A glutamate on one helix of SdhE sits at the heart of this binding site, with leucines nearby and a largely nonpolar loop alongside. SdhE is an FAD assembly factor, here from Alphaproteobacteria, and the design facing it is a helical minibinder of 66 residues.

Target sequence: MQDVEIYKKKLMFRAWHRGMKELDLLMGTFAQDELAGLEGDELAQFERLIDSEDNDLLNYFNGKQAVPSALAGTVFERIKAQVFTPDKYGKNL

Starting binder: SFPRNIRPFLKILAKIAKKYKKEGTISLSEARKLAIKAAKKYRKKMSDSGKDVLDIVLKNELKSLN

Computed backbone of the complex, before any changes:
Amino acid sequence: MQDVEIYKKKLMFRAWHRGMKELDLLMGTFAQDELAGLEGDELAQFERLIDSEDNDLLNYFNGKQAVPSALAGTVFERIKAQVFTPDKYGKNL
Amino acid sequence: SFPRNIRPFLKILAKIAKKYKKEGTISLSEARKLAIKAAKKYRKKMSDSGKDVLDIVLKNELKSLN
Repeated sequence: MQDVEIYKKKLMFRAWHRGMKELDLLMGTFAQDELAGLEGDELAQFERLIDSEDNDLLNYFNGKQAVPSALAGTVFERIKAQVFTPDKYGKNL
Repeated sequence: SFPRNIRPFLKILAKIAKKYKKEGTISLSEARKLAIKAAKKYRKKMSDSGKDVLDIVLKNELKSLN
């Protein structure tokens, strides 16, 4: 049996430990709030975004580059539309 | 650097939102003006990628105030 909890823990770590700290805010806060509840297609969408190159991903979020259809969808839009709080960013987040 | 610059900005945004939404001590118009003013100040301290993320943060905050 594949352990979905271990898979999500690895995704959580990757969301917070990007090569670009700006993306840690976008990806990590979403993962902290939502990753436990992602399943099926949404979980696959999130992993594809996590696998993306940092500069490309930032440019998808800031609108400077069109998001590829493989990365488009509800998860991308939810990450982009987050309202950020200081409690979720920093040492423990 | 990005973590130091964005976190103080997030704290200011939270304070503005509290004054508007919870305490009712400032108007929506004033809350938006204060958020934009804070963003201009912090934006000057950031790298290009930091500015991009700060602009996303501000846009989403202004939308949430409505």

Nothing here is measured: the structures are computed, and every verdict on binding is a prediction from scoring a modeled interface.

That glutamate is the target's E22, and it meets the start of the binder's third helix. The binder's first helix lies against target K21 and the loop around target F84 and P86. Each mutant is built from, and compared with, the best design so far, called the template.

What does L10V do to the first helix, where the leucine rests against target F84 and P86? It is predicted to impair binding, so the starting design remains the template. Valine keeps target F84 but trades P86 for Y89, and the smaller side chain probably fills the space along this loop less well.

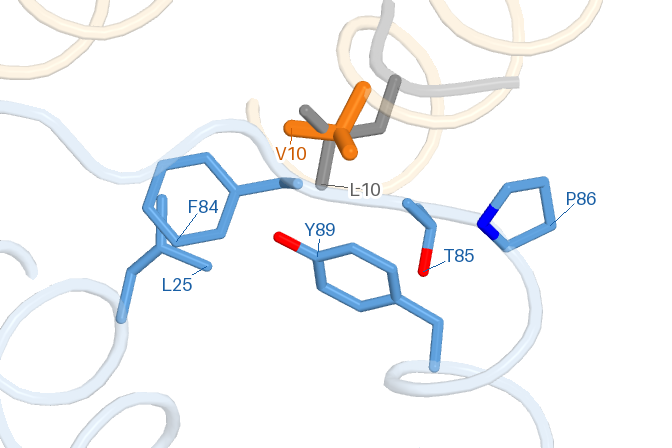
L10V beside target F84, P86 and Y89, with the old side chain in gray, the new one in orange and target residues in blue. Only one of the repeated predictions is pictured each time, with dashes for its possible hydrogen bonds; the text follows the consensus of the predictions, so the two can differ.

What about I56L, in the third helix, where the isoleucine touches target F61 and N62? This mutant is far superior by the score and becomes the template. Leucine leaves those residues for target L26, and later models of the template also place it against target K80. The two side chains are the same size, so the likely cause is shape: leucine branches farther from the backbone, which may suit this nonpolar patch.

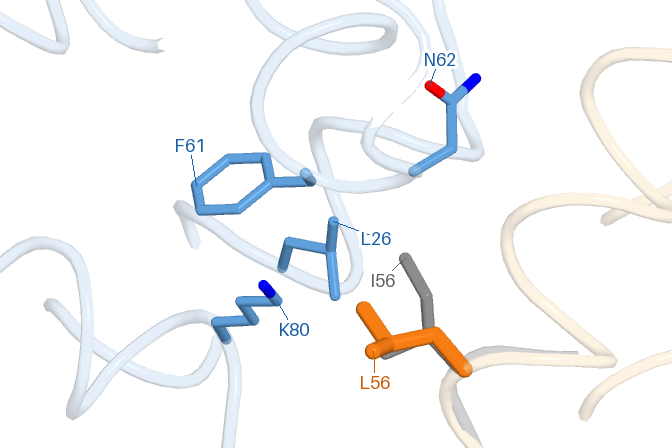
I56L among target L26, F61, N62 and K80.

How does P3E+L10I+K19A+E61H fare? Binder P3 touches target K21, binder L10 meets target F84 and P86, binder E61 only grazes target V83, and binder K19 has no lasting contact. The combination is expected to enhance affinity, and all four edits enter the template. E3 keeps target K21 and adds L93, I10 spreads across target F84, T85, P86 and Y89, and the binder's unchanged R7 now meets target L93. Neither A19 nor H61 holds a contact. Wider coverage of the target's loop may explain the gain, though no single edit can be credited.

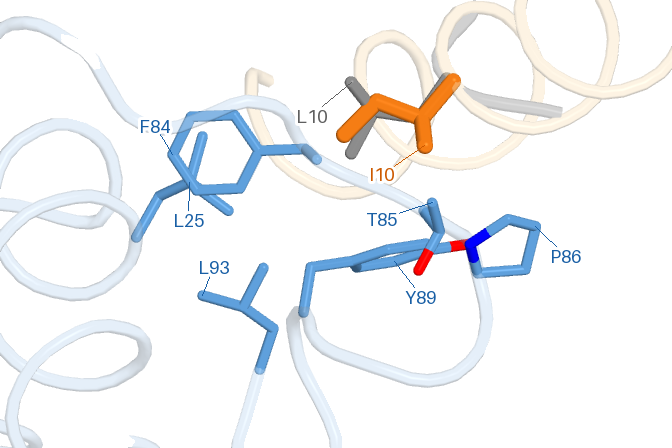
L10I alongside target F84, T85, P86 and Y89.

What happens with S47K+S49H+L56Q+S64V? Binder S47 and S49 hydrogen-bond to target E22, while L56 lies against target L26 and K80, and S64 against target V83. The result is a large predicted loss. The binder cannot be placed reliably, so there are no new contacts to read. Removing the hydroxyls around the glutamate and making position 56 polar could both contribute.

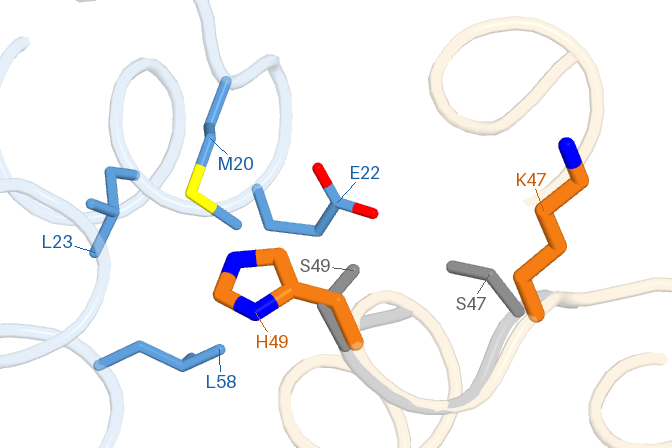
S49H and S47K, laid onto the template's pose, near target M20, E22 and L58.

How does L56F alone compare, with an aromatic ring replacing the leucine that touches target L26 and K80? It is far inferior by the score, and modeling yields no dependable arrangement of the complex. Being hydrophobic is apparently not enough here, and the ring may be too bulky or rigid.

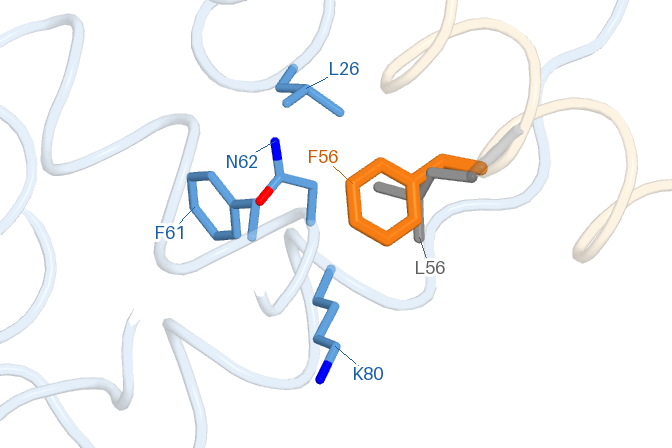
L56F with target L26, F61, N62 and K80.

What comes of K11I+A38S+V53F+L56I? Binder K11 touches target P86, V53 touches target E22 and L26, and L56 touches target L26 and K80, while A38 sits off the interface in the second helix. The set is expected to reduce affinity sharply. I11 keeps its contact and F53 adds target L25 and F84, but I56 returns to target F61 and N62, and binder R7 lets go of target L93. Undoing the earlier leucine edit is a plausible cause, although it is not isolated here.

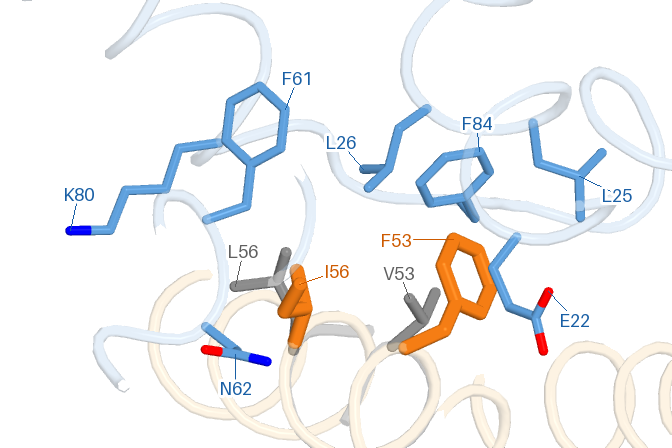
V53F and L56I near target E22, L25, L26, F61, N62 and F84.

Does S64Q matter, near the end of the third helix where the serine touches target V83? Predicted binding is essentially unchanged, and the template keeps its serine. Glutamine touches the same target valine, which suggests that this edge of the interface has room for a longer side chain but gains little from it.

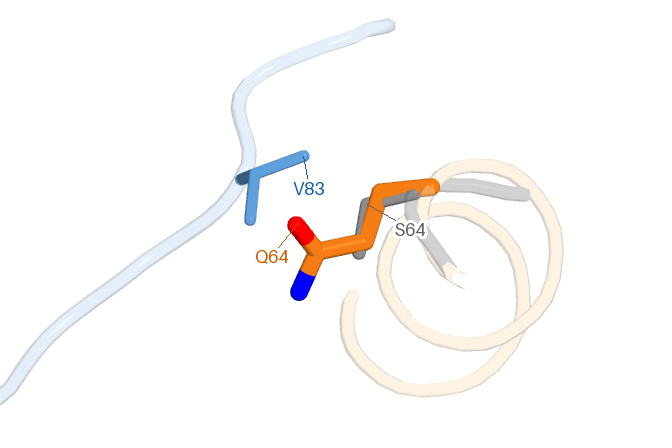
S64Q next to target V83.

And F2L, which replaces a ring lying across target K21, E22 and L25? It is predicted to impair binding severely. Leucine no longer reaches target L25, and farther away binder V53 loses target L26 and binder L56 loses target K80. The ring seems both to cover its own patch and to help seat the third helix.

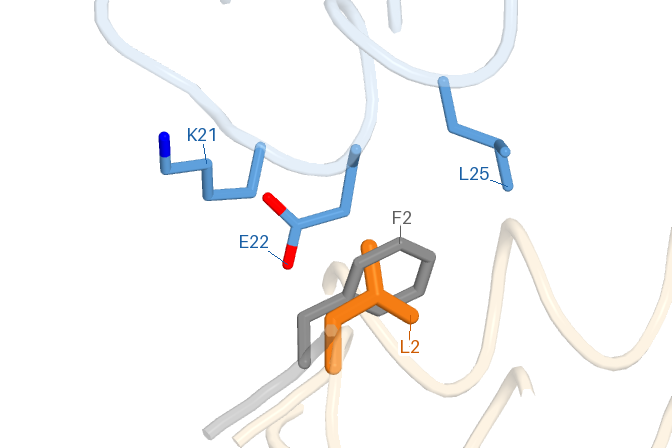
F2L beside target K21, E22 and L25.

What is the effect of S47D+G50H+L56V+S64A? Binder S47 and the backbone of G50 hydrogen-bond to target E22, L56 meets target L26 and K80, and S64 meets target V83. A large predicted loss follows. H50 still hydrogen-bonds to the glutamate and A64 keeps its contact, but D47 disengages and V56 only brushes target F61, N62 and K80. Binder R7 also loses target L93. The aspartate may be repelled by the glutamate, and valine is probably too short for its patch.

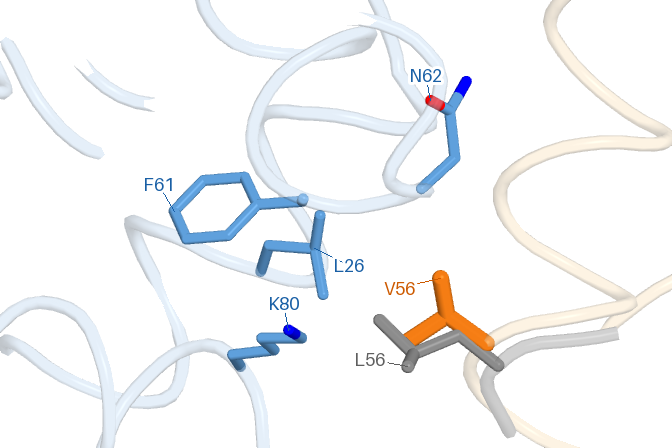
L56V among target L26, F61, N62 and K80.

Where does E3N+I6Q+D52N+L56Q land? Binder E3 touches target K21 and L93, and I6 skims target L25 and L93. Binder D52 hydrogen-bonds to target N62 and forms a salt bridge with target K64, while L56 covers target L26 and K80. By the score the mutant is far inferior, and its position on the target is too uncertain to interpret. Losing the aspartate's charge may matter, as may the polar glutamine at 56, which it shares with an earlier mutant that also could not be placed.

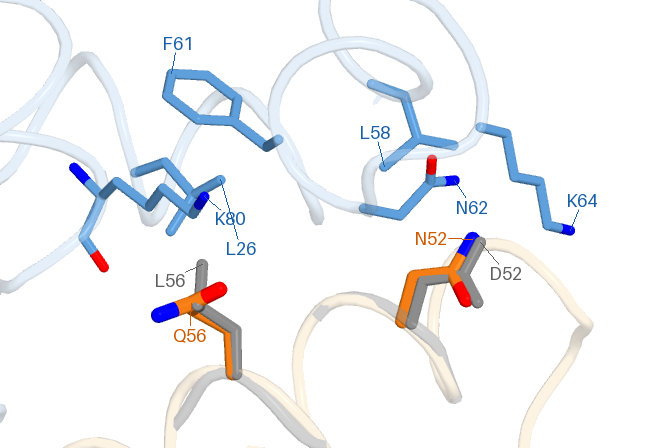
D52N and L56Q, laid onto the template's pose, near target L26, N62, K64 and K80.

What does A14L do, enlarging a small residue that touches target P86? It is expected to reduce affinity. The leucine reaches target T85, P86 and Y89, but binder I10 loses target T85 and P86, and binder R7 no longer rests on target Y89. It appears to take over surface that its neighbors were already covering.

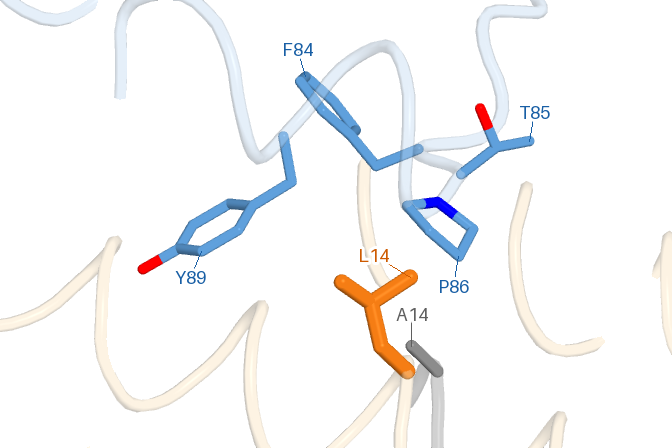
A14L alongside target T85, P86 and Y89.

How about E3L+P8D+I10L+V53A? In the template, E3 touches target K21 and L93, I10 lies along the loop around target P86, V53 touches target E22 and L26, and P8 has no stable partner. This is a predicted loss. L3 adds target Y89, L10 keeps the isoleucine's contacts and D8 stays out of the interface. However, A53 falls short of target L26, and binder R7 no longer lies against target Y89 and L93. Either lapse could be responsible.

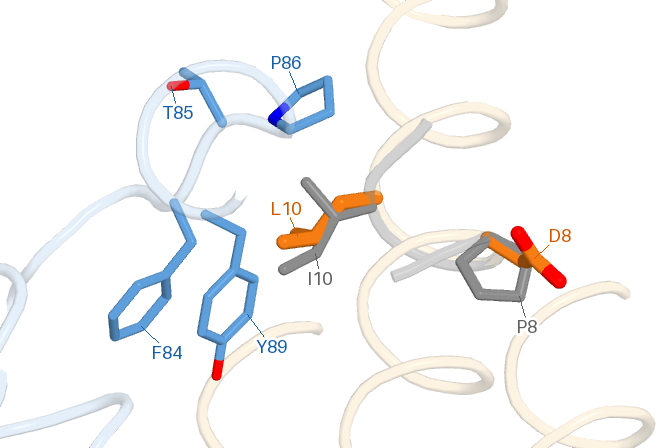
I10L and P8D, shown with target F84, T85, P86 and Y89.

What if S49M replaces a serine that hydrogen-bonds to target E22? The edit is predicted to impair binding. Methionine touches target M20, E22 and L58, but the serine's hydrogen bond is gone, as is the one from the backbone of binder G50. Binder L56 also slips off target K80. Added nonpolar contact probably cannot repay the cost of depriving a charged group of its partners.

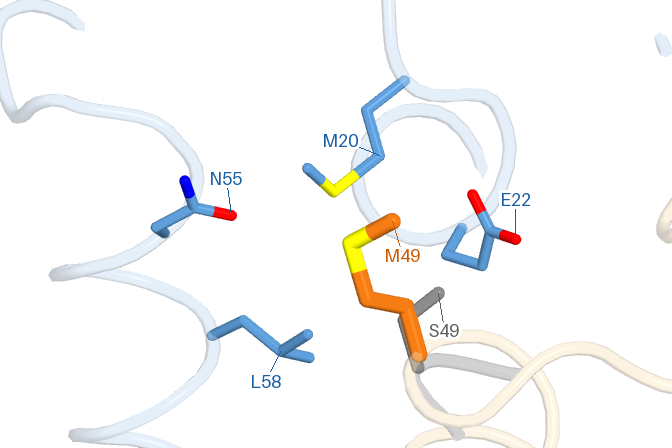
S49M near target M20, E22 and L58.

How does the interface respond to F2Y+E3Y+L56I+V57W? Binder F2 covers target K21, E22 and L25, E3 touches target K21 and L93, L56 meets target L26 and K80, and V57 meets target F84. Affinity is expected to fall steeply. The binder shifts, leaving both tyrosines without lasting contacts, while I56 touches target F61 and W57 touches target L25 and F84. The added bulk may push the binder out of place, though the edits cannot be separated.

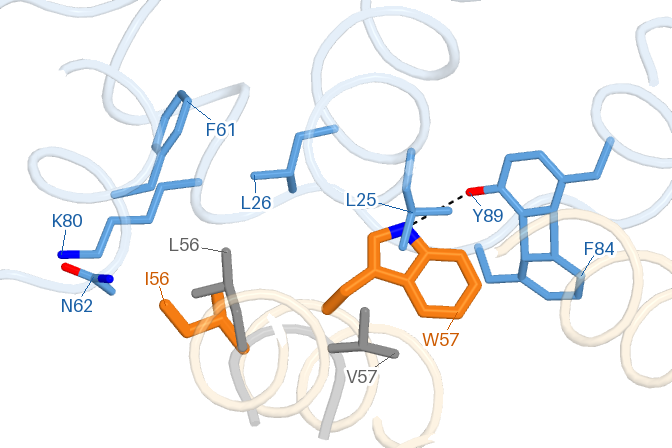
V57W and L56I among target L25, L26, F61 and F84.

What does R7Y+K11L+L56N+S64A bring? Binder R7 lies against target Y89 and L93, hydrogen-bonding through its own backbone to the former and to the backbone of the latter. Binder K11 touches target P86, L56 touches target L26 and K80, and S64 touches target V83. The predicted loss is large, and no trustworthy model of the complex emerges. A polar residue at 56 is again a suspect, along with removal of the arginine.

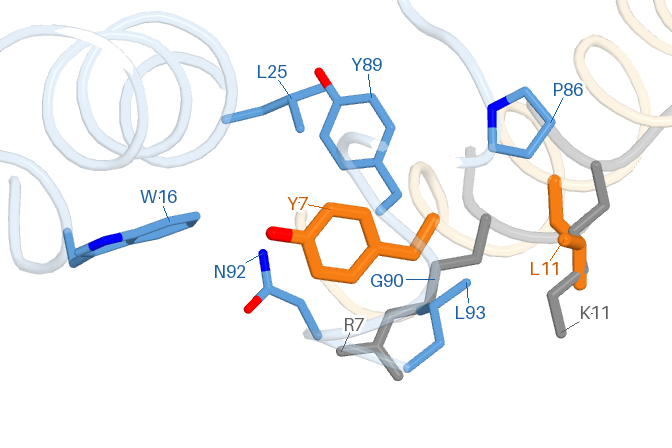
R7Y and K11L beside target P86, Y89 and L93.

What about V57Y by itself, at the valine that touches target F84? This mutant is far inferior by the score. Tyrosine reaches target L25 and L26 as well as F84, but binder V53 loses target L26 and binder L56 loses target K80. As at binder position 14, a larger side chain seems to displace its neighbors.

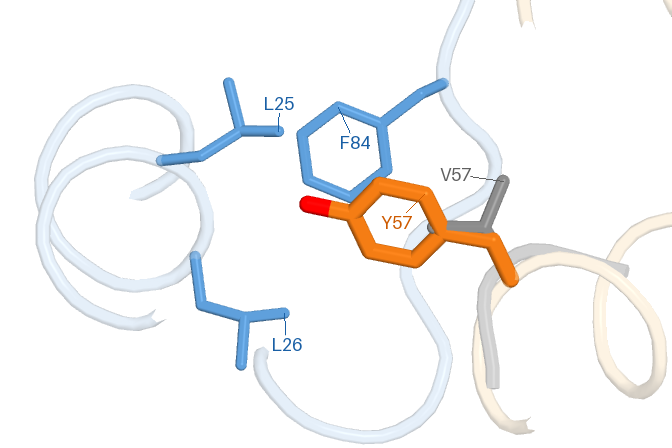
V57Y with target L25, L26 and F84.

How does I10L+V53A+L56I+L58F compare? Binder I10 spans target F84, T85, P86 and Y89, V53 touches target E22 and L26, and L56 touches target L26 and K80. The binder's L58 makes no sustained contact. The combination is predicted to impair binding. L10 drops target T85, A53 drops target L26, F58 stays uninvolved, and binder R7 loses target L93. I56 loses target K80 but this time keeps L26 while meeting F61 and N62, which might be why the loss is milder than in the other mutants that restore isoleucine.

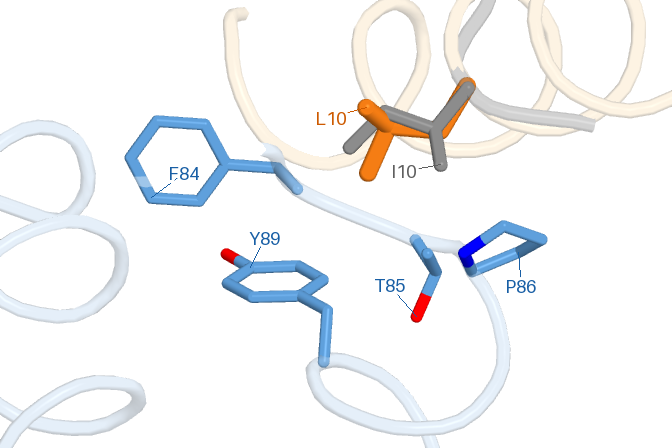
I10L alongside target F84, T85, P86 and Y89.

The best design overall therefore carries I56L together with P3E+L10I+K19A+E61H. It is far superior to the start by the score, and its interface is predicted with confidence.

Final binder: SFERNIRPFIKILAKIAKAYKKEGTISLSEARKLAIKAAKKYRKKMSDSGKDVLDLVLKNHLKSLN

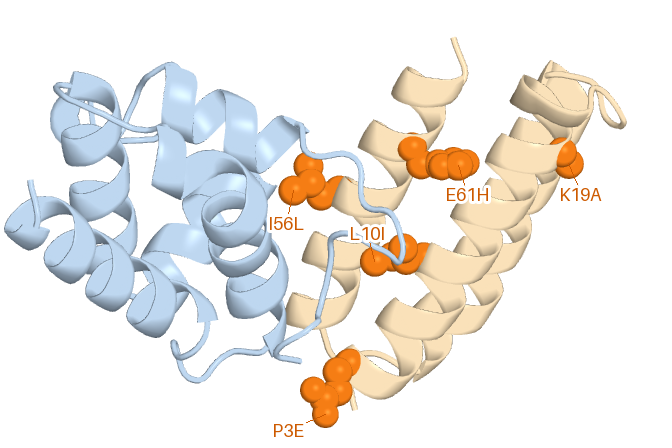
The final complex, with the target in pale blue, the binder in pale orange and the side chains that differ from the start as orange spheres.

So what does SdhE want from a binder? Most clearly, the predictions favor leucine at binder position 56, against target L26 and K80. Isoleucine and phenylalanine each fare far worse there, and valine and the polar amides appear only in combinations with large predicted losses. The predictions also favor phenylalanine at binder position 2, spanning target K21, E22 and L25.

Around target E22, the preferred models keep small hydrogen-bond donors: binder S47, S49 and the backbone of G50. Along the target's loop they use a hydrophobic residue larger than valine at position 10, with binder E3 and R7 reaching target L93. They also retain binder D52 opposite target N62 and K64, and binder N60 bonding to the backbone of target K80 and Q82, although no mutant isolates the value of positions 3, 7, 52 or 60.

The main thing to avoid is bulk where the fit is already close. The predictions favor alanine at binder position 14 and valine at 57, and less certainly valine at 53, while position 64 tolerates glutamine. On this surface, a side chain that gains contacts of its own often costs its neighbors theirs.